The target is a PqqD family protein from [Ruminococcus] lactaris. The site of interest combines a helical surface with a neighbouring strand and a few loop residues, and the binder is an antibody Fv.

Target sequence: MKIKEGYILDEIGDQKVAISLKCGENDFSEMIKLNEIGAFLWEKLSEDIEEEKLVEAVTEAYDIDSATARKDIRSFTETLEKNGILER

Starting antibody: VH: QVQLQQSGPRLVRPSQTLSLTCAISGDSITGGYNSWSWIRQSPSRGLEWLGRTQVFGAEINKYAVSVESRITVNPDTSRNQFTLQLNSVTPEDTALYYCARRTEGSEGVEKSEYWGQGTLVTVSS VL: QSALTQPASVSGSPGQSITISCTGTSSDVGNLDDVHWYQQHPDKAPKVLLYEVSKRASGVSSRFSGSKSGNTASLTISGLQAEDQADYHCQSDLSGGIWVFGGGTKLTVL

This is the structural model for those sequences.
């Protein structure tokens, strides 16, 4: 699974953001505000990655168990997919 | 128990900005995998989804095409609420406005949906 | 014009079964796997009955059931009761996660 082409991860002040660069007939949407773990997940998802590898990356970087990490990752990636941001 | 309490003016003049607030109790706007929407209802258009915010790791906002040039939905995590701003209103924006919360999460999350009580907003001179 | 079409009204007698349809009218409507159904009594907010075609929300009677075939989802109410008299709405996602509601159906119980 991977974030679709056309996003740049950046930082404005203390705020981590993903910026859409897509050109089209609609507006260039917009800046997506990310918290610390959201930015971490976004960076890992910028290249194709399996869910279990993403779970491993989170449990190595943060003090949470694998079951909790998997639930959070699955919900984050499902949210991105429903909004047309993530491809499987 | 999750409850959504709406507040805001009931009369707005044409060309002004309509602003509504939805206060959340029994849940956190940043908690879980929930979408937080504004929907309106009128006799001529029925139920019309206006937009939503989702706040988990990322703040993701989506808006209906019909209003996307005029609408903003903002989460306010410090006050546990979210707001609707609709710019440049006309009498066609007269409607009963609802906020709603939908559970979007996957396994281990019980699906639920809660709606606010509704706020009738009249746009008139 | 909504991308989801419902009949404007349906009627039935107590104890009967009725069906309300929700038909996709645009290529932007997917396969309706995400259809939700709502009941709305006068002067009340809509209340979810079914999510994702056929899954009943908590506390919803098994008299309410849902199905889909092709581009049409259906809500069936069996054992019709006076309290079932209400407006019924379907909702589905368009591509990109944009919500759309059907025009609504007024159910009259005679």
């Amino acid at each position: 699974m991977k974030i679709k082409e056309g996003y740049i991860l950046d930082e404005i002040g203390d705020q981590k953001v993903a910026i859409s660069l897509k050109c089209g007939e609609n507006d260039f949407s917009e800046m997506i505000k990310l918290n610390e773990i959201g930015a971490f997940l976004w960076e890992k998802l910028s290249e194709d990655i399996e869910e279990e590898k993403l779970v491993e990356a989170v449990t190595e970087a943060y003090d949470i168990d694998s079951a909790t990490a998997r639930k959070d990752i699955r919900s984050f990636t499902e949210t991105l997919e429903k909004n047309g941001i993530l491809e499987r | 128990q999750v409850q959504l309490q709406q507040s805001g003016p009931r009369l707005v003049r044409p060309s002004q900005t309509l602003s509504l607030t939805c206060a959340i109790s029994g849940d956190s706007i940043t908690g879980g995998y929930n979408s937080w929407s504004w929907i309106r209802q009128s006799p001529s258009r029925g139920l019309e989804w206006l937009g939503r915010t989702q706040v988990f790791g990322a703040e993701i906002n989506k808006y209906a095409v019909s209003v996307e040039s005029r609408i903003t939905v903002n989460p306010d995590t410090s006050r546990n609420q979210f707001t609707l701003q609709l710019n440049s209103v006309t009498p066609e924006d007269t409607a009963l406005y609802y906020c709603a919360r939908r559970t979007e999460g996957s396994e281990g999350v019980e699906k639920s949906e809660y709606w606010g009580q509704g706020t009738l907003v009249t746009v008139s001179s | 014009q909504s991308a989801l079409t419902q009949p404007a009204s349906v009627s039935g007698s107590p104890g009967q079964s009725i069906t309300i349809s929700c038909t996709g009218t645009s290529s932007d409507v997917g396969n309706l796997d995400d259809v939700h159904w709502y009941q709305q009594h006068p002067d009340k907010a809509p209340k979810v009955l079914l999510y994702e075609v056929s899954k009943r929300a908590s506390g919803v009677s098994s008299r309410f059931s849902g199905s889909k075939s092709g581009n049409t989802a259906s809500l069936t109410i069996s054992g019709l009761q006076a309290e079932d008299q209400a407006d019924y709405h379907c909702q589905s996602d368009l591509s990109g996660g944009i919500w759309v509601f059907g025009g609504g159906t007024k159910l009259t119980v005679l």

Numbering runs sequentially along each chain and follows no antibody scheme. At the start, heavy-chain CDR-H2 reaches from target K33 and N35 across to the helix bearing D72, F76 and N83, which CDR-H1 and CDR-H3 also touch. All structures and outcomes here are computed, with no experiments behind them. Each round mutates the best design so far, called the template.

Round 1. Would the heavy-chain G105L variant bind the target better or worse than the template?

Result: Predicted to bind worse. This CDR-H3 glycine only grazes target E78. Leucine brushes both E78 and K82 without settling against either, so it probably gains little from bringing a greasy side chain near these charges.

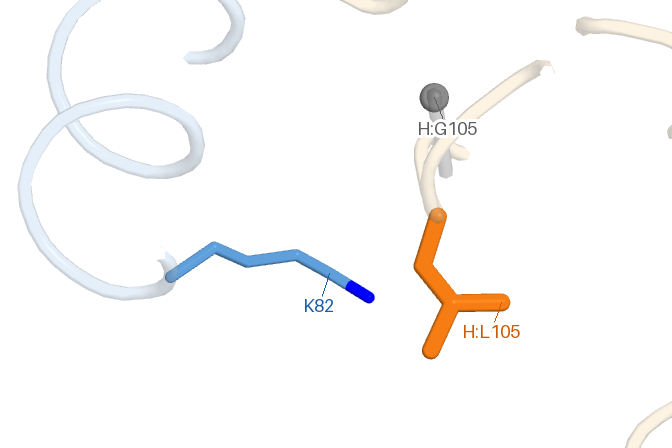
Heavy-chain G105L near target K82, with the old binder laid onto the new pose, the old side chain gray, the new one orange and the target blue. Here and below, any dashes link polar atoms that lie close in one sampled model; the text follows the consensus of the predictions, so the two can differ.

Round 2. Consider heavy-chain Y33R. Does it raise, lower or preserve binding?

Result: It raises predicted binding and joins the template. The CDR-H1 tyrosine hydrogen-bonds to target D72 and the K71 backbone while resting against S75. Arginine trades these contacts for a salt bridge with target E78, suggesting that a flexible polar side chain suits this stretch of helix better than the ring.

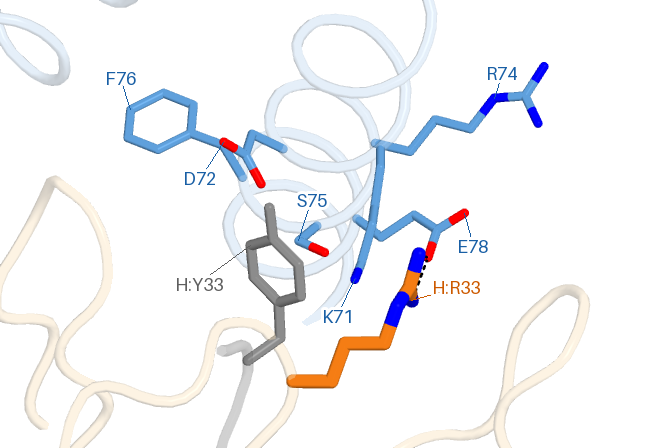
Heavy-chain Y33R beside target K71, D72, S75 and E78.

Round 3. Does heavy-chain A58Y strengthen or weaken the complex?

Result: It greatly weakens the modelled complex. The CDR-H2 alanine sits against target F76. With tyrosine, the antibody cannot be placed reliably, so there are no contacts to explain the loss. The larger ring may be hard to fit into the loop as it stands.

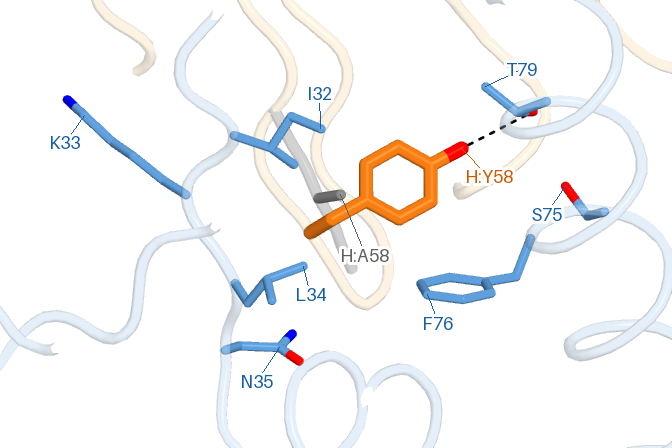
Heavy-chain A58Y among target residues including I32, L34, F76 and T79.

Round 4. Is heavy-chain G57L a gain or a loss for binding?

Result: A predicted gain, carried forward alongside Y33R. This CDR-H2 glycine makes a backbone-to-backbone hydrogen bond with target N35. Leucine keeps the bond and also nestles against target I37 and F76, apparently covering a hydrophobic patch that glycine cannot reach.

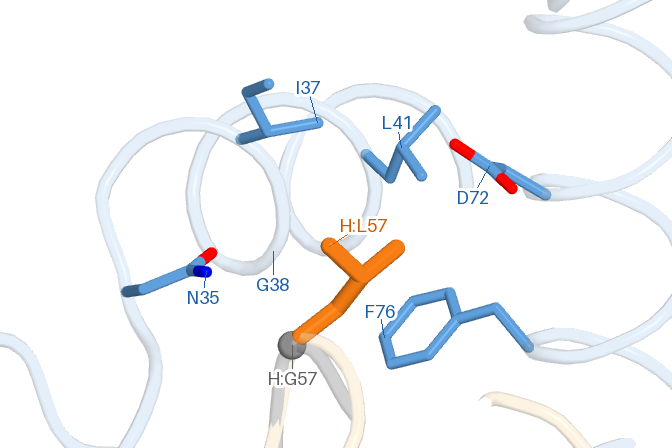
Heavy-chain G57L with target N35, I37 and F76.

Round 5. Should heavy-chain F56L be considered a downgrade from the template?

Result: Yes, a large predicted downgrade. The CDR-H2 phenylalanine lies against target D72 and S75, while leucine keeps only S75. Heavy-chain A58 also loses target F76, and heavy-chain I60 loses target I85, hinting that the ring helps seat the whole loop.

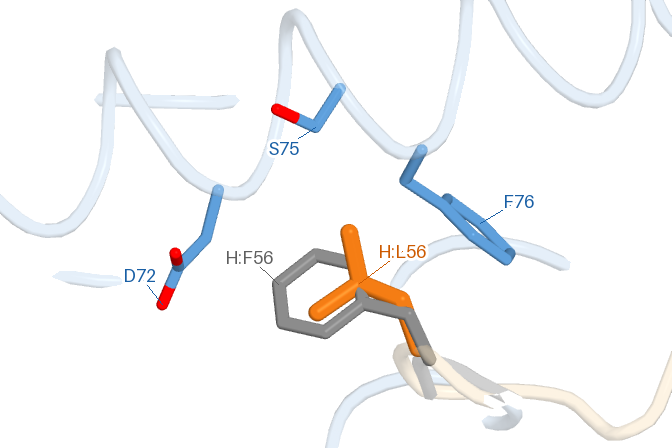
Heavy-chain F56L beside target D72, S75 and F76.

Round 6. Is heavy-chain E59Q likely to make the antibody stickier toward the target?

Result: No, predicted binding is about unchanged, and the template keeps its glutamate. Glutamine gives up the packing against target K33 but preserves the backbone-to-backbone hydrogen bond with it. That bond probably matters more at this CDR-H2 position than the negative charge.

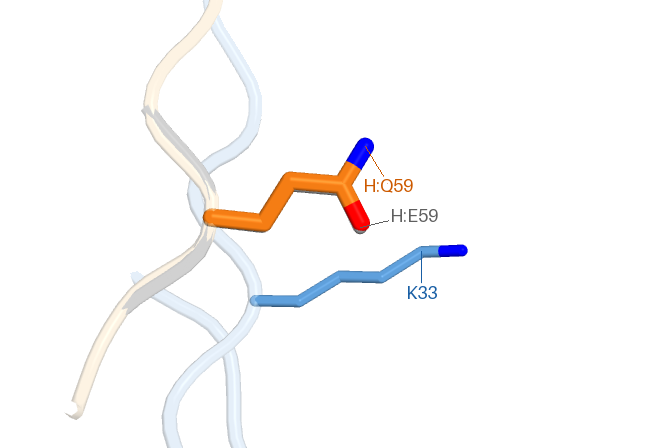
Heavy-chain E59Q next to target K33.

Round 7. Would the heavy-chain F56N variant bind better or worse than the template?

Result: Worse, by prediction. Asparagine exchanges the ring's contacts with target D72 and S75 for a hydrogen bond to T79. Nearby, the heavy-chain G32 backbone gains a bond to target S75 and heavy-chain L57 settles against target N35. However, heavy-chain R33 loses its bond to S75, and heavy-chain A58 leaves target F76. The new contacts seem a poor substitute for aromatic packing.

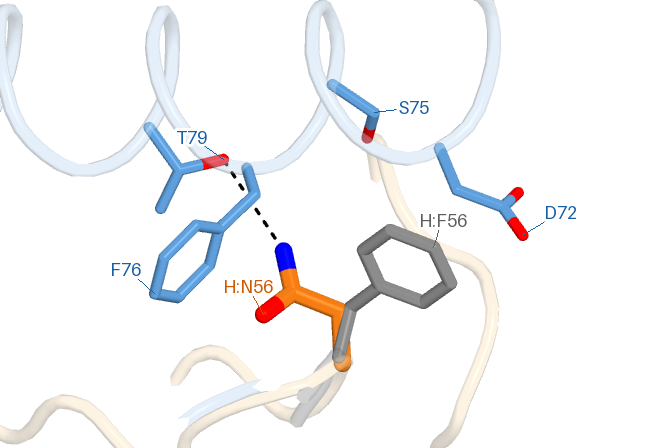
Heavy-chain F56N with target D72, S75, F76 and T79.

Round 8. Consider heavy-chain E107G. Does it raise, lower or preserve binding?

Result: It roughly preserves computed binding, and the template stays as it is. This CDR-H3 glutamate forms a salt bridge with target R74 in the starting design, but has no lasting contact in the current template. Glycine has none either, so there seems little to lose.

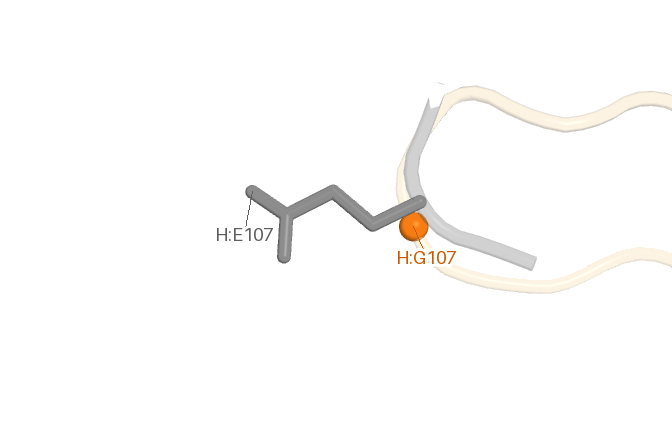
Heavy-chain E107G, with no target residue close enough to draw.

Round 9. Does heavy-chain R33N strengthen or weaken the complex?

Result: Neither, in the model, so arginine stays. In the template, arginine touches and hydrogen-bonds to target S75 as well as pairing with E78. Asparagine instead bonds to T79 and to the side chain and backbone of S75, while heavy-chain Q54 loses its packing against target T79. The salt bridge therefore looks replaceable by other polar contacts with the helix.

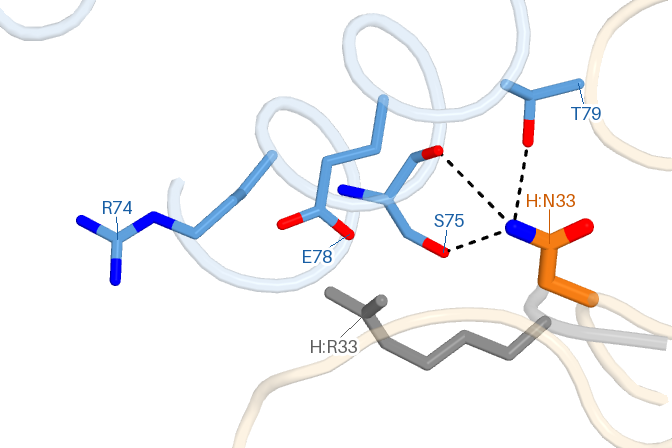
Heavy-chain R33N beside target R74, S75, E78 and T79.

Round 10. Is light-chain G96Q a gain or a loss for binding?

Result: A predicted loss. This CDR-L3 glycine skims target K82, N83 and G84, whereas glutamine leans against target F28. Heavy-chain I60 picks up target I32, but heavy-chain R33 loses both its bond and its packing with target S75. The new contacts may come at the price of a poorer fit along the helix.

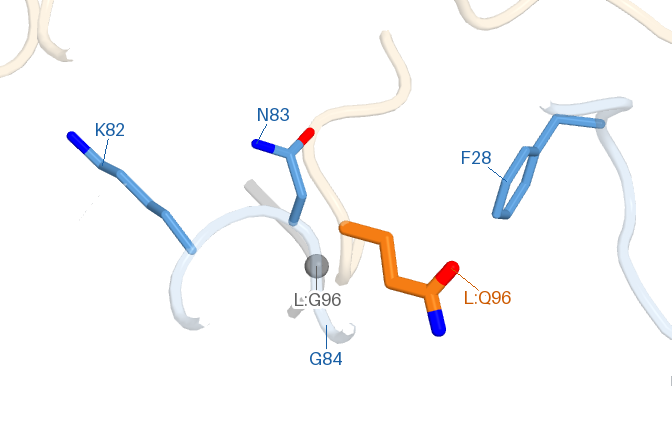
Light-chain G96Q with target F28, K82, N83 and G84.

Round 11. Should heavy-chain R52A + A58E be considered a downgrade?

Result: Yes, a severe one by prediction. In the template's CDR-H2, R52 hydrogen-bonds to target N83 and A58 touches target F76. The variant has no trustworthy placement. Removing the bond could hurt, as could putting a charge beside a hydrophobic ring, but this round cannot separate the two.

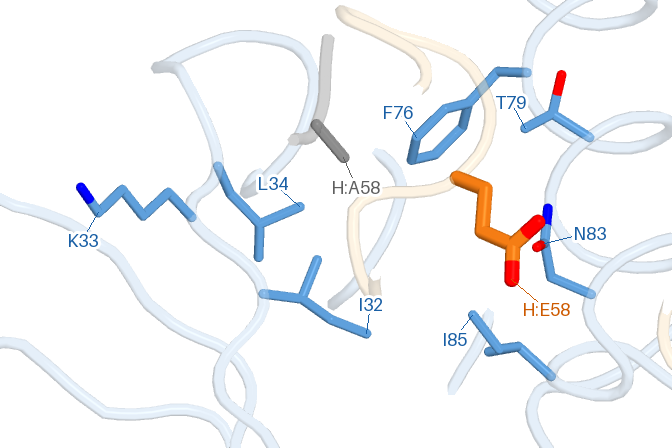
Heavy-chain A58E near target I32, F76, T79 and N83, with the variant laid onto the earlier design's pose.

Round 12. Is heavy-chain F56R likely to make the antibody stickier?

Result: No, it is expected to be far less sticky. Arginine replaces the ring's packing against target D72 and S75 with a salt bridge to D72. Heavy-chain R33 loses its bond to target S75, and heavy-chain A58 again parts from target F76. Even a complementary charge apparently cannot do the ring's job.

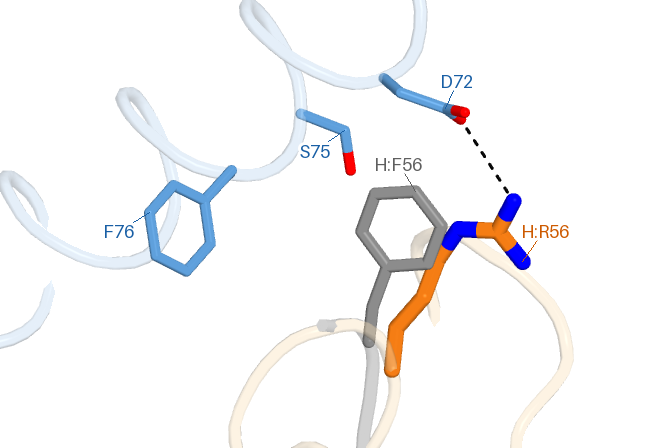
Heavy-chain F56R beside target D72, S75 and F76.

Round 13. Would heavy-chain A58Y + light-chain G96N bind better or worse than the template?

Result: Predicted to bind better, and both mutations join the template. Where alanine touches only target F76, tyrosine lies against F76 and T79 and hydrogen-bonds to T79, a natural match for a ring with a polar tip. The light-chain asparagine, like the glycine before it, merely skims target K82, N83 and G84.

Elsewhere, the heavy-chain G32 backbone bonds to target T79, and heavy-chain L57 and I60 gain packing against target N35 and I32. Heavy-chain Q54, F56 and I60 give up packing against target T79, S75 and N83, respectively.

A58Y alone fares very badly in round 3, before G57L is present. The neighbouring leucine, the light-chain asparagine or both may let the tyrosine fit, so neither new mutation can take sole credit.

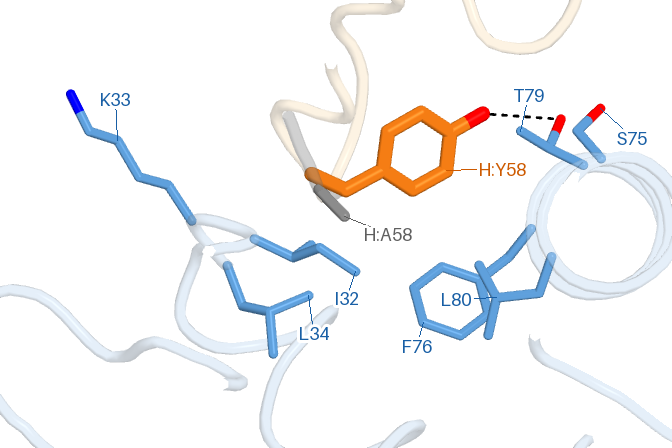
Heavy-chain A58Y among target residues including I32, F76, T79 and L80.

Round 14. Consider heavy-chain E59W + light-chain S95W. Does the pair raise, lower or preserve binding?

Result: It sharply lowers predicted binding. Heavy-chain E59 rests against target K33 and bonds with it backbone to backbone, and light-chain S95 in CDR-L3 makes the same kind of bond with target G84. With two tryptophans, no dependable arrangement emerges. Their bulk may disrupt these close approaches, though either alone could be responsible.

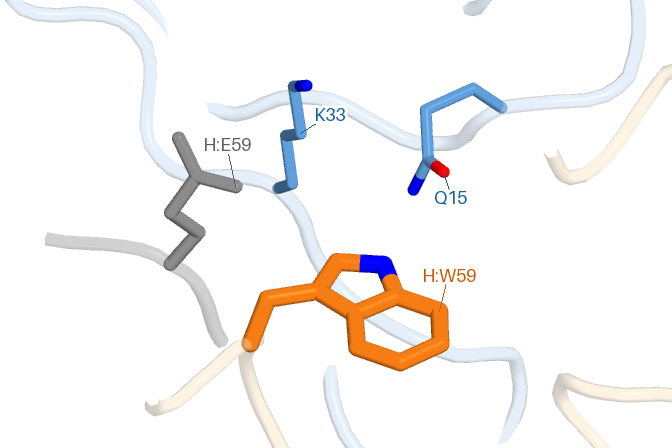
Heavy-chain E59W near target Q15 and K33.

Round 15. Does heavy-chain F56T strengthen or weaken the complex?

Result: It greatly weakens the modelled complex. Phenylalanine rests on target D72, while threonine only brushes N35. Heavy-chain E68 gains a salt bridge with target K22, but heavy-chain G32 loses its bond to target T79, and heavy-chain L57 and K62 lose packing against target F76 and N83. Again, the ring seems to support contacts beyond its own.

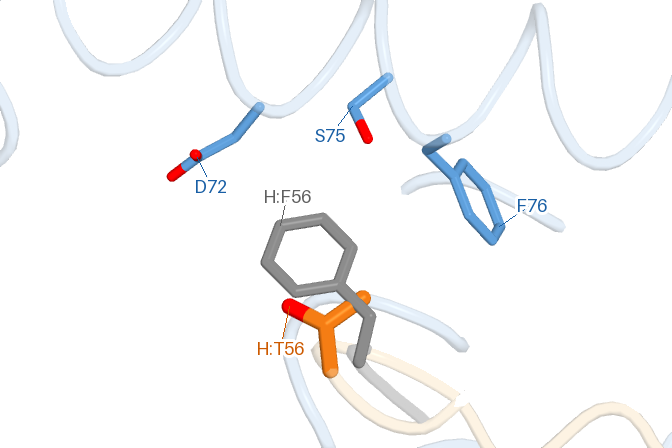
Heavy-chain F56T with target D72, S75 and F76.

The best design comes from round 13 and carries heavy-chain Y33R + G57L + A58Y with light-chain G96N. It is predicted to bind far better than the starting antibody, and its interface is modelled with confidence.

Final antibody: VH: QVQLQQSGPRLVRPSQTLSLTCAISGDSITGGRNSWSWIRQSPSRGLEWLGRTQVFLYEINKYAVSVESRITVNPDTSRNQFTLQLNSVTPEDTALYYCARRTEGSEGVEKSEYWGQGTLVTVSS VL: QSALTQPASVSGSPGQSITISCTGTSSDVGNLDDVHWYQQHPDKAPKVLLYEVSKRASGVSSRFSGSKSGNTASLTISGLQAEDQADYHCQSDLSNGIWVFGGGTKLTVL

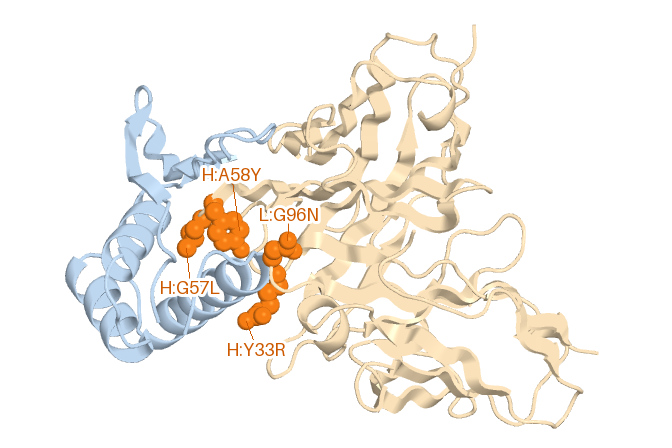
The final complex, with the target pale blue, the antibody pale orange and the side chains that differ from the start as orange spheres.

So what does this target want? The predictions favor an interface centred on heavy-chain CDR-H2: phenylalanine at 56 against target D72, hydrophobic leucine at 57 over target I37 and F76, and tyrosine at 58 against target F76 and T79. That tyrosine has support only in company with heavy-chain L57 and light-chain N96.

Around this core, they favor polar contacts. Heavy-chain position 33 takes arginine or asparagine to bond with the helix, heavy-chain R52, Q54 and K62 hydrogen-bond to target N83, and heavy-chain E104 pairs with target K82. Backbone bonds tie heavy-chain 57 and 59 to target N35 and K33, and light-chain 95 and 97 to target G84 and K82. The negative charges at heavy-chain 59 and 107 each appear optional.

The predictions argue against leucine at heavy-chain 105, glutamine at light-chain 96, heavy-chain R52A + A58E, and paired tryptophans at heavy-chain 59 and light-chain 95. Most consistently, they argue against replacing heavy-chain F56, where aliphatic, polar and charged substitutes all fall short.